The target is the Factor H binding protein-like C-terminal domain-containing protein from Cardiobacterium hominis.

Target sequence: MRDTVKIRSYNGFYSGAYIQKTTKGVSLNMAYGVEPLTADNMPTRGKATYTGVAFNNEEKGTLAYDVDFGKKEGQGKIEGLSQYGTITLQPAKFDQYNEADYVFAEVNGIANGKFGTAQYDARLWGPSAAEISGKVKYPNSEGLAVFQGSRGAISE

Starting minibinder: MDLLIEMIYESKDSSPEKEDVINLLKQVRNLVPKGVKKETVKLNDGEVVILKLKDGEVKAKKKEDEEEE

The predicted pose of the binder on its target:
Amino acid sequence: MRDTVKIRSYNGFYSGAYIQKTTKGVSLNMAYGVEPLTADNMPTRGKATYTGVAFNNEEKGTLAYDVDFGKKEGQGKIEGLSQYGTITLQPAKFDQYNEADYVFAEVNGIANGKFGTAQYDARLWGPSAAEISGKVKYPNSEGLAVFQGSRGAISE
Amino acid sequence: MDLLIEMIYESKDSSPEKEDVINLLKQVRNLVPKGVKKETVKLNDGEVVILKLKDGEVKAKKKEDEEEE
Repeated sequence: MRDTVKIRSYNGFYSGAYIQKTTKGVSLNMAYGVEPLTADNMPTRGKATYTGVAFNNEEKGTLAYDVDFGKKEGQGKIEGLSQYGTITLQPAKFDQYNEADYVFAEVNGIANGKFGTAQYDARLWGPSAAEISGKVKYPNSEGLAVFQGSRGAISE
Repeated sequence: MDLLIEMIYESKDSSPEKEDVINLLKQVRNLVPKGVKKETVKLNDGEVVILKLKDGEVKAKKKEDEEEE
């Protein structure tokens, strides 16, 4: 007897996010990259807003995530997931490090909403940090939502 | 060019390998806009047939199971 895995995904050019569930109710929320960030492509100043989608198995909402590349800080919100209300992605710093030819820029922060308090994590992907992907989850359980977005113009 | 994909993947395991799922999603993302209705792809867990269903869903199943119906 085979299990059926249902997968809902949203894909950009350089990153994506998906949720999978089995017929037994086991679920997994994942965010992934397709094209890594390189040192000569990482913005070092200015601000931008990433916009995109945030979703779970039931609903699709929107992501808005603001990044200050000079301060290496991000914050944002997710709207349109009625079960959770507006999810506030609290301000957090990016951990940035180099490994071989790649730059890793990832954030881990606090998310608040109707559910109380959870955690979020995200990474930047592609040339000039063109895309973001990440997820929101409880500390010790399955995720609440995943998200994927693309960067707007960088301005001072 | 964001693309929402809903896919049914039939597997012997309840938790397919993450890299295989990601590779499947990349292939489906590339094939669906081109109108491809059936394609075989190779994953770490063997060959999988990708089918575009009538209602717009995508089905992915092991090659040996495609002849069951």

All structures and outcomes here are computed predictions rather than measurements.

## Design 1

Binder Met1 rests against target Phe13, Leu4 against target Tyr10, and Val21 against target Ile7 and Tyr18. Would M1R, L4Q and V21A be a predicted gain or loss for binding?

A large loss, with no reliable binding arrangement. Making hydrophobic contacts polar or smaller may cost too much buried surface.

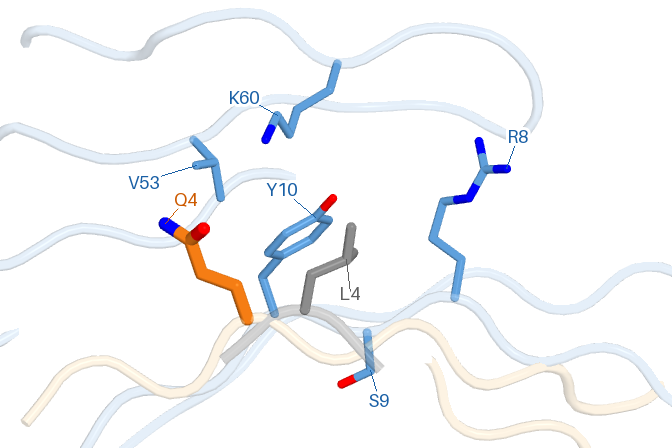
L4Q near target Arg8, Ser9 and Tyr10, with the old side chain gray, the new one orange and target residues blue. Here and below, any dashes link polar atoms that lie close in one sampled model; the text follows the consensus of the predictions, so the two can differ.

## Design 2

Binder Asp2 touches target Tyr10, Glu6 forms a salt bridge with target Arg8, and Ile8 meets target Thr4. With D2Y, E6V and I8Y, would the modelled grip loosen?

Yes, and the binder's placement becomes uncertain. Valine cannot keep the salt bridge, though either tyrosine could also contribute.

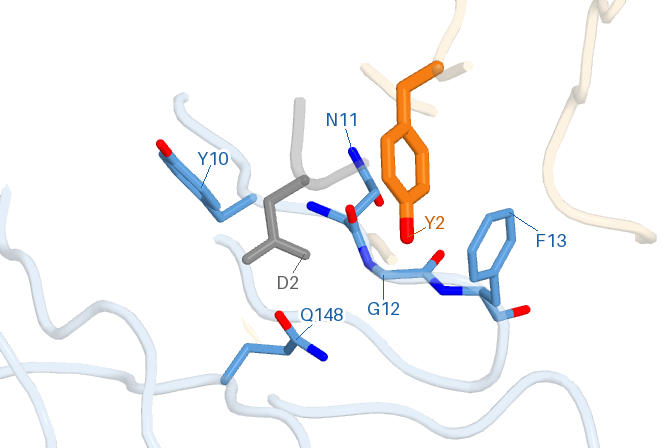
D2Y, overlaid on the earlier pose, near target Tyr10 and Gln148.

## Design 3

Binder Leu3 pairs backbones with target Asn11, and Glu10 grazes target Asp3 and Thr4. Binder Arg29 hydrogen-bonds to target Gly12's backbone and touches Phe13. How do L3W, E10M and R29F change predicted affinity?

They probably lower it sharply. No dependable complex emerges, so contacts cannot explain the drop.

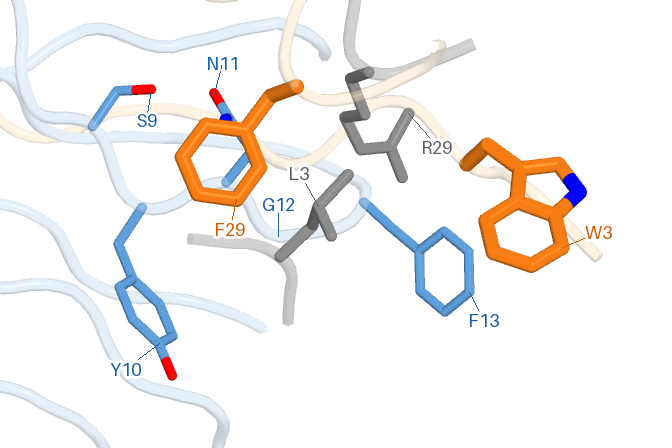
R29F and L3W, overlaid on the earlier pose, near target Asn11, Gly12 and Phe13.

## Design 4

Binder Leu3 and Leu4 meet target Asn11 and Tyr10, respectively, while helix residue Leu25 nestles among target Ile7, Ser9, Tyr18 and Tyr32. Would L3Q, L4E and L25Y help or hurt predicted binding?

They hurt, leaving the docking unresolved. The strand loses hydrophobic side chains, and tyrosine may fit poorly in leucine's place.

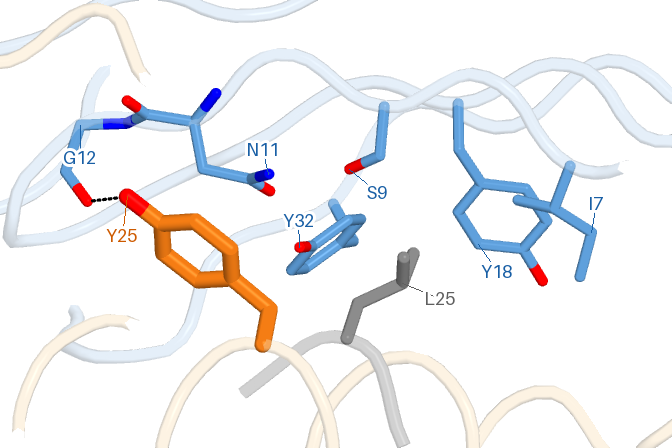
L25Y near target Ile7, Ser9, Tyr18 and Tyr32.

## Design 5

Binder Leu3 pairs with target Asn11, Glu10 skims target Asp3 and Thr4, and Leu25 covers the target's Ile7–Tyr18 patch. Would L3K, E10F and L25K weaken the predicted hold?

Yes, greatly, and no trustworthy arrangement appears. Placing lysine's charge on a largely hydrophobic patch is one plausible cost.

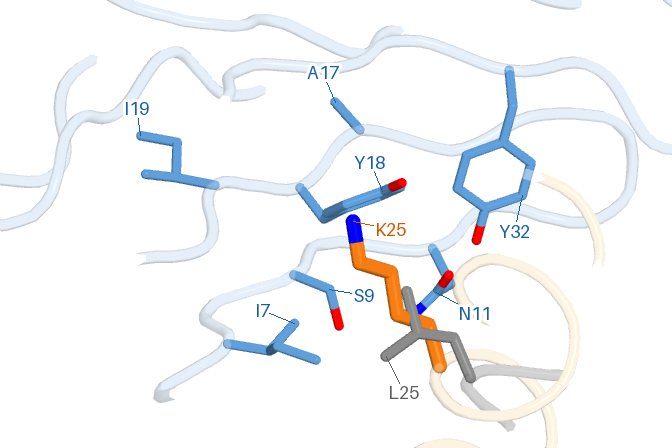
L25K, overlaid on the earlier pose, near target Ile7, Tyr18 and Tyr32.

## Design 6

Binder Leu4 touches target Tyr10, Glu10 lies near target Asp3 and Thr4, and Arg29 reaches target Gly12 and Phe13. What do L4V, E10K and R29A do to computed affinity?

They probably reduce it, and the fit is unclear. Shorter side chains at binder positions 4 and 29 may leave the target's aromatic rings uncovered.

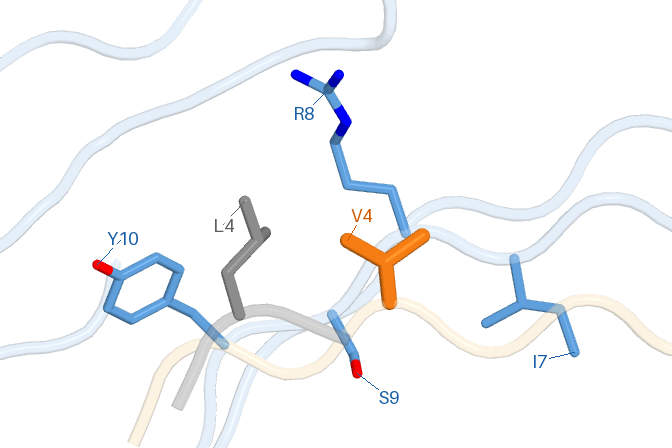
L4V, overlaid on the earlier pose, near target Arg8, Ser9 and Tyr10.

## Design 7

Binder Ser11 pairs backbones with target Asp3, Ser14 brushes target Asp3 and Thr22, and Val21 meets target Ile7 and Tyr18. Are S11W, S14N and V21I a predicted gain or loss?

A loss, without a well-defined complex. Every replacement is bulkier, so crowding is possible.

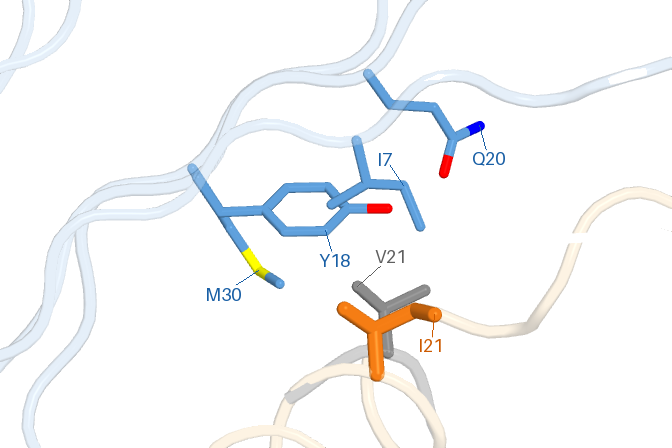
V21I near target Ile7, Tyr18, Gln20 and Met30.

## Design 8

Binder Ile5 pairs backbones with target Ser9, Glu6 bridges to target Arg8, and Lys12 lies against the like-charged target Arg2. Would I5F, E6Q and K12R loosen the modelled grip?

Yes, and the binding position becomes doubtful. Glutamine gives up the salt bridge while arginine keeps the repulsion, which may contribute.

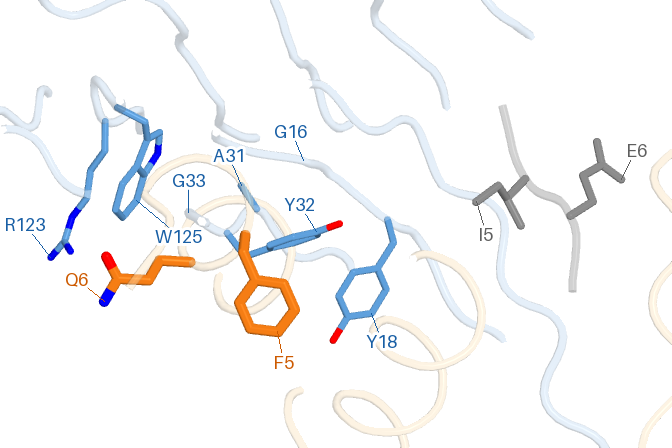
I5F and E6Q, overlaid on the earlier pose, with target Tyr18, Tyr32 and Trp125.

## Design 9

Binder Asp2 touches target Tyr10, Ser15 grazes target Gln20, and Arg29 contacts target Gly12 and Phe13. How do D2S, S15D and R29F affect predicted affinity?

They probably raise it, and this design replaces the starting one as the current lead. Binder Ser2 keeps the target Tyr10 contact and hydrogen-bonds to target Gln148. Binder Asp15 settles against target Thr22 and Thr23, hydrogen-bonding to the latter, and Phe29 covers target Asn11, Gly12 and Phe13. Any of these could help. R29F also appears in Design 3, so its companion mutations matter.

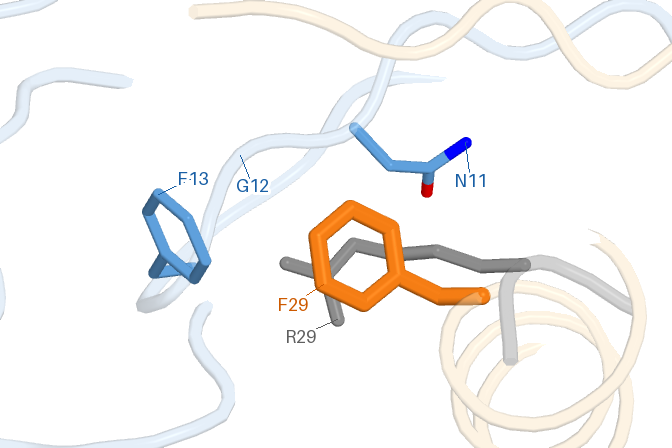
R29F near target Asn11, Gly12 and Phe13.

## Design 10

In the current lead, binder Leu4 touches target Tyr10, Lys18 touches target Met30, and Val28 has no lasting target contact. Would L4F, K18E and V28A improve or impair predicted binding?

They improve it, and all carry forward. Binder Phe4, Glu18 and Ala28 show the same contacts as before, leaving the gain unexplained, although a ring may cover target Tyr10 better.

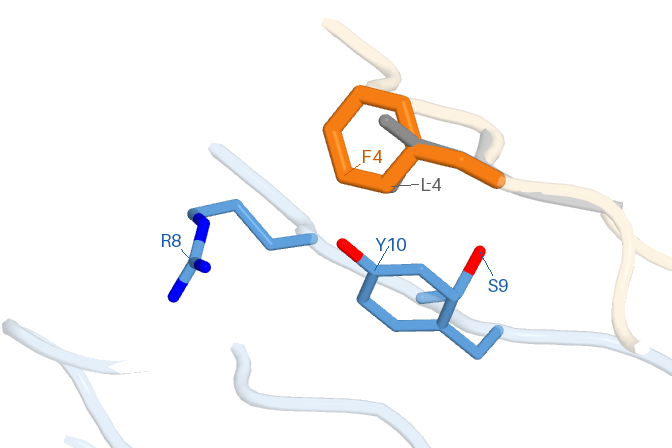
L4F near target Arg8, Ser9 and Tyr10.

## Design 11

Binder Ser2 contacts target Tyr10 and Gln148, Met7 pairs with and leans on target Ile7, and Asp13 bonds to target Asp3 despite their like charges. Would S2E, M7R and D13H weaken the computed hold?

Yes, severely, with no credible docking. Arginine may be a poor neighbor for the target's hydrophobic Ile7.

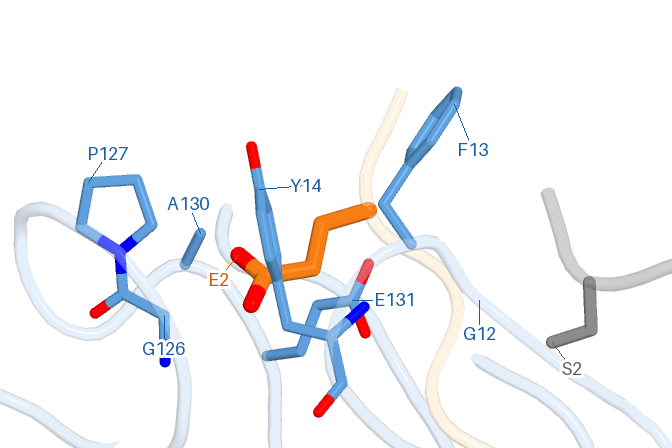
S2E, overlaid on the earlier pose, with target Gly12, Phe13 and Tyr14.

## Design 12

Binder Ser2 hydrogen-bonds to target Gln148, Tyr9 pairs with and rests on target Val5, and Phe29 covers target Asn11 through Phe13. How do S2T, Y9F and F29Y shift predicted affinity?

Probably downward. Binder Thr2 lacks the bond to target Gln148, and Phe9 keeps its backbone pairing but leans toward target Ile7. These changes may outweigh a new salt bridge from binder Glu10 to target Arg2. Binder Tyr29 keeps its predecessor's contacts.

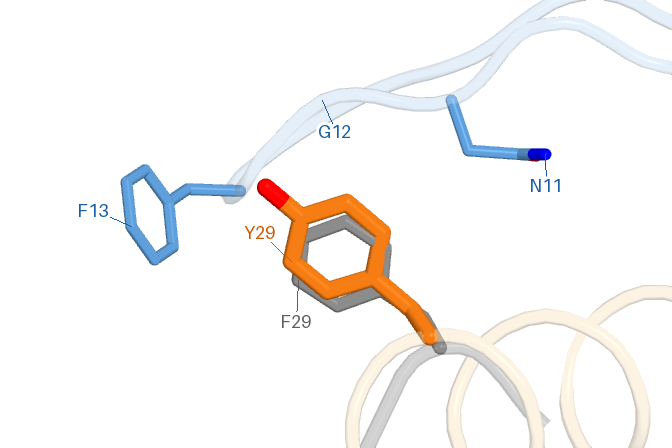
F29Y near target Asn11, Gly12 and Phe13.

## Design 13

Binder Ser2 meets target Tyr10 and Gln148, Glu10 skims target Asp3 and Thr4, and Leu25 sits on target Ile7, Ser9 and Tyr18. Would S2H, E10L and L25S be a predicted gain or loss?

A large loss. Binder His2 drops the bond to target Gln148, Ser25 hardly reaches its patch, and Leu3 and Ile5 lose hydrogen bonds to target Asn11 and Ser9. New contacts, including binder Leu10 with target Arg2 and Thr4 and a salt bridge from binder Glu6 to target Lys6, apparently cannot compensate.

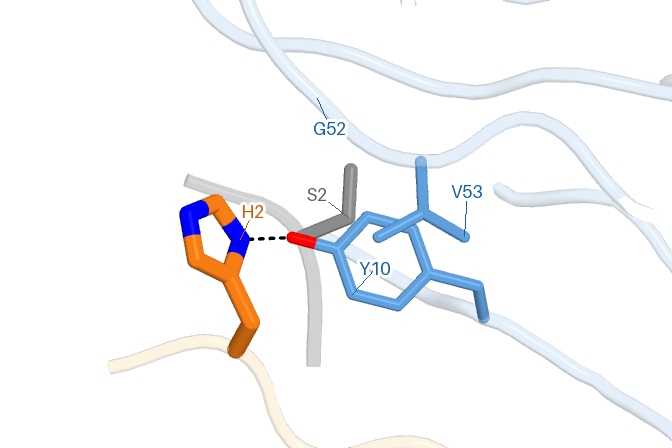
S2H near target Tyr10, Gly52 and Val53, with the old binder overlaid on the new pose.

## Design 14

Binder Phe4 touches target Tyr10, Glu6 now only brushes target Ile7 and Arg8, and Met7 lies against target Ile7. Would F4L, E6Y and M7S loosen the predicted grip?

Yes, drastically, leaving placement uncertain. Leucine at binder position 4 is tolerated in earlier leads, so suspicion falls more on the other mutations, perhaps serine's loss of hydrophobic bulk.

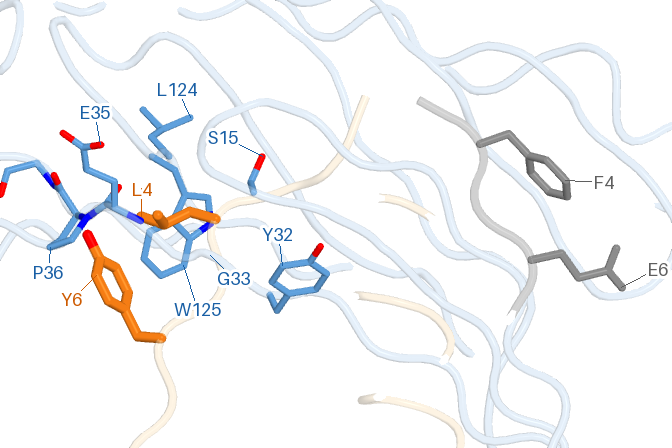
F4L and E6Y, overlaid on the earlier pose, with target Tyr32, Leu124 and Trp125.

## Design 15

Binder Met7 pairs with and touches target Ile7, Glu10 grazes target Asp3 and Thr4, and Pro33 makes no persistent target contact. How do M7I, E10H and P33I change modelled affinity?

They probably increase it, making this the current lead. Binder Ile7 retains only the backbone pairing, His10 touches target Asp3 and hydrogen-bonds to its backbone, and Ile33 brushes target Phe13. Binder Ile8 also gains contact with target Lys6, and Pro16 a backbone hydrogen bond to target Gln20. Isoleucine's preference for strands and the removal of an acid near target Asp3 may both help.

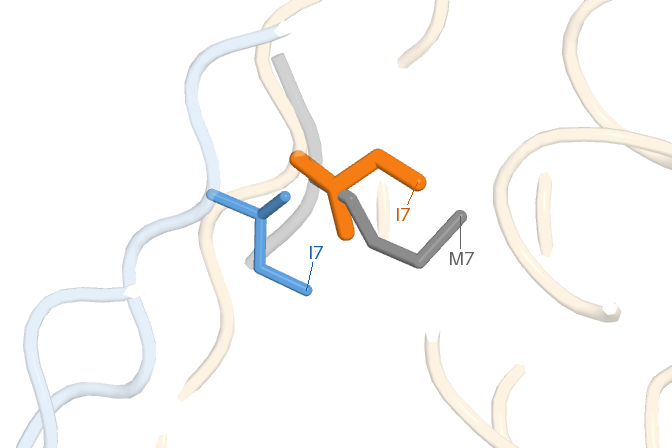
M7I beside target Ile7.

## Design 16

Binder Leu3 hydrogen-bonds through its backbone to target Asn11, Tyr9 pairs with and rests on target Val5, and Asn23 has no regular target partner. Would L3V, Y9F and N23K help or hurt predicted binding?

They hurt badly. Binder Val3 keeps the strand pairing but loses an additional bond to target Asn11, while Phe9 and Lys23 leave contacts unchanged. So small a difference does not readily explain the drop.

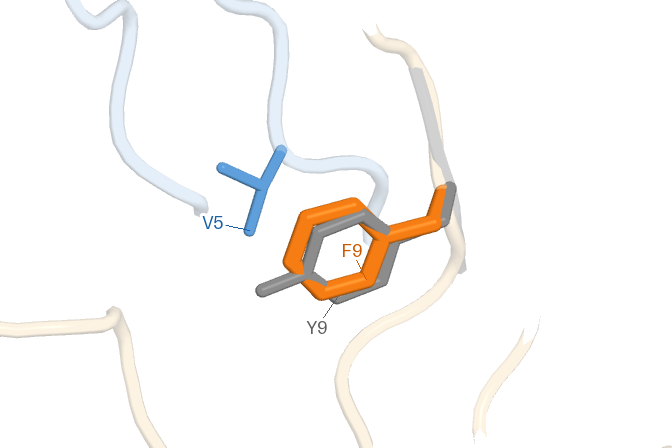
Y9F beside target Val5.

## Design 17

Binder Ser2 contacts target Tyr10 and Gln148, while Leu3 and Ile5 bond through their backbones to target Asn11 and Ser9. Would S2N, L3F and I5R weaken the predicted hold?

Yes, greatly. Binder Asn2 preserves its contacts, and His10 gains a hydrogen bond to target Thr4. Binder Phe3 and Arg5 stay paired but lose their additional hydrogen bonds, and Pro16 loses its bond to target Gln20, suggesting a less snug fit.

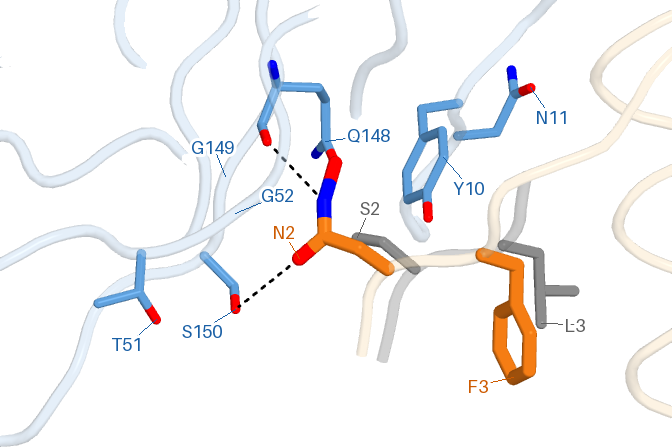
S2N and L3F near target Tyr10, Asn11 and Gln148.

Design 15 is the overall best, with a confidently modelled interface and far better predicted binding than the start. It carries D2S, L4F, M7I, E10H, S15D, K18E, V28A, R29F and P33I.

Final sequence: MSLFIEIIYHSKDSDPEEEDVINLLKQAFNLVIKGVKKETVKLNDGEVVILKLKDGEVKAKKKEDEEEE

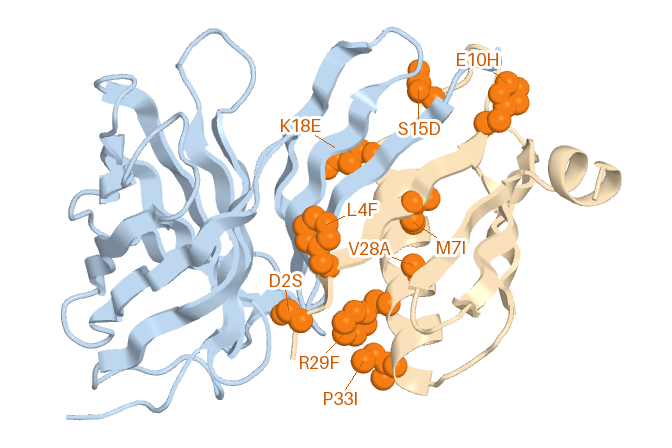
The final complex, with the target pale blue, the binder pale orange and side chains that differ from the start as orange spheres.

Since mutations always come in groups, individual preferences are inferences. The predictions favor a binder strand whose residues 3, 5, 7, 9 and 11 pair with target Asn11, Ser9, Ile7, Val5 and Asp3. They favor leucine at binder position 3, isoleucine at 5 and 7, and tyrosine at 9, with Phe4 against target Tyr10 and Glu6 opposite target Arg8.

On the binder's helix, they favor aliphatic Val21, Ile22 and Leu25 over the target's Ile7, Tyr18 and Tyr32 patch, and Phe29 beside target Phe13. Around the edges, they favor polar binder residues Ser2, His10 and Asp15, hydrogen-bonding to target Gln148, Asp3 and Thr23.

The predictions argue against positive charge at binder positions 3, 5, 7 and 25, shrinking the hydrophobic side chains at 7, 21 and 25, and removing the acid at 6. Even the conservative Y9F appears only in designs predicted to bind less well.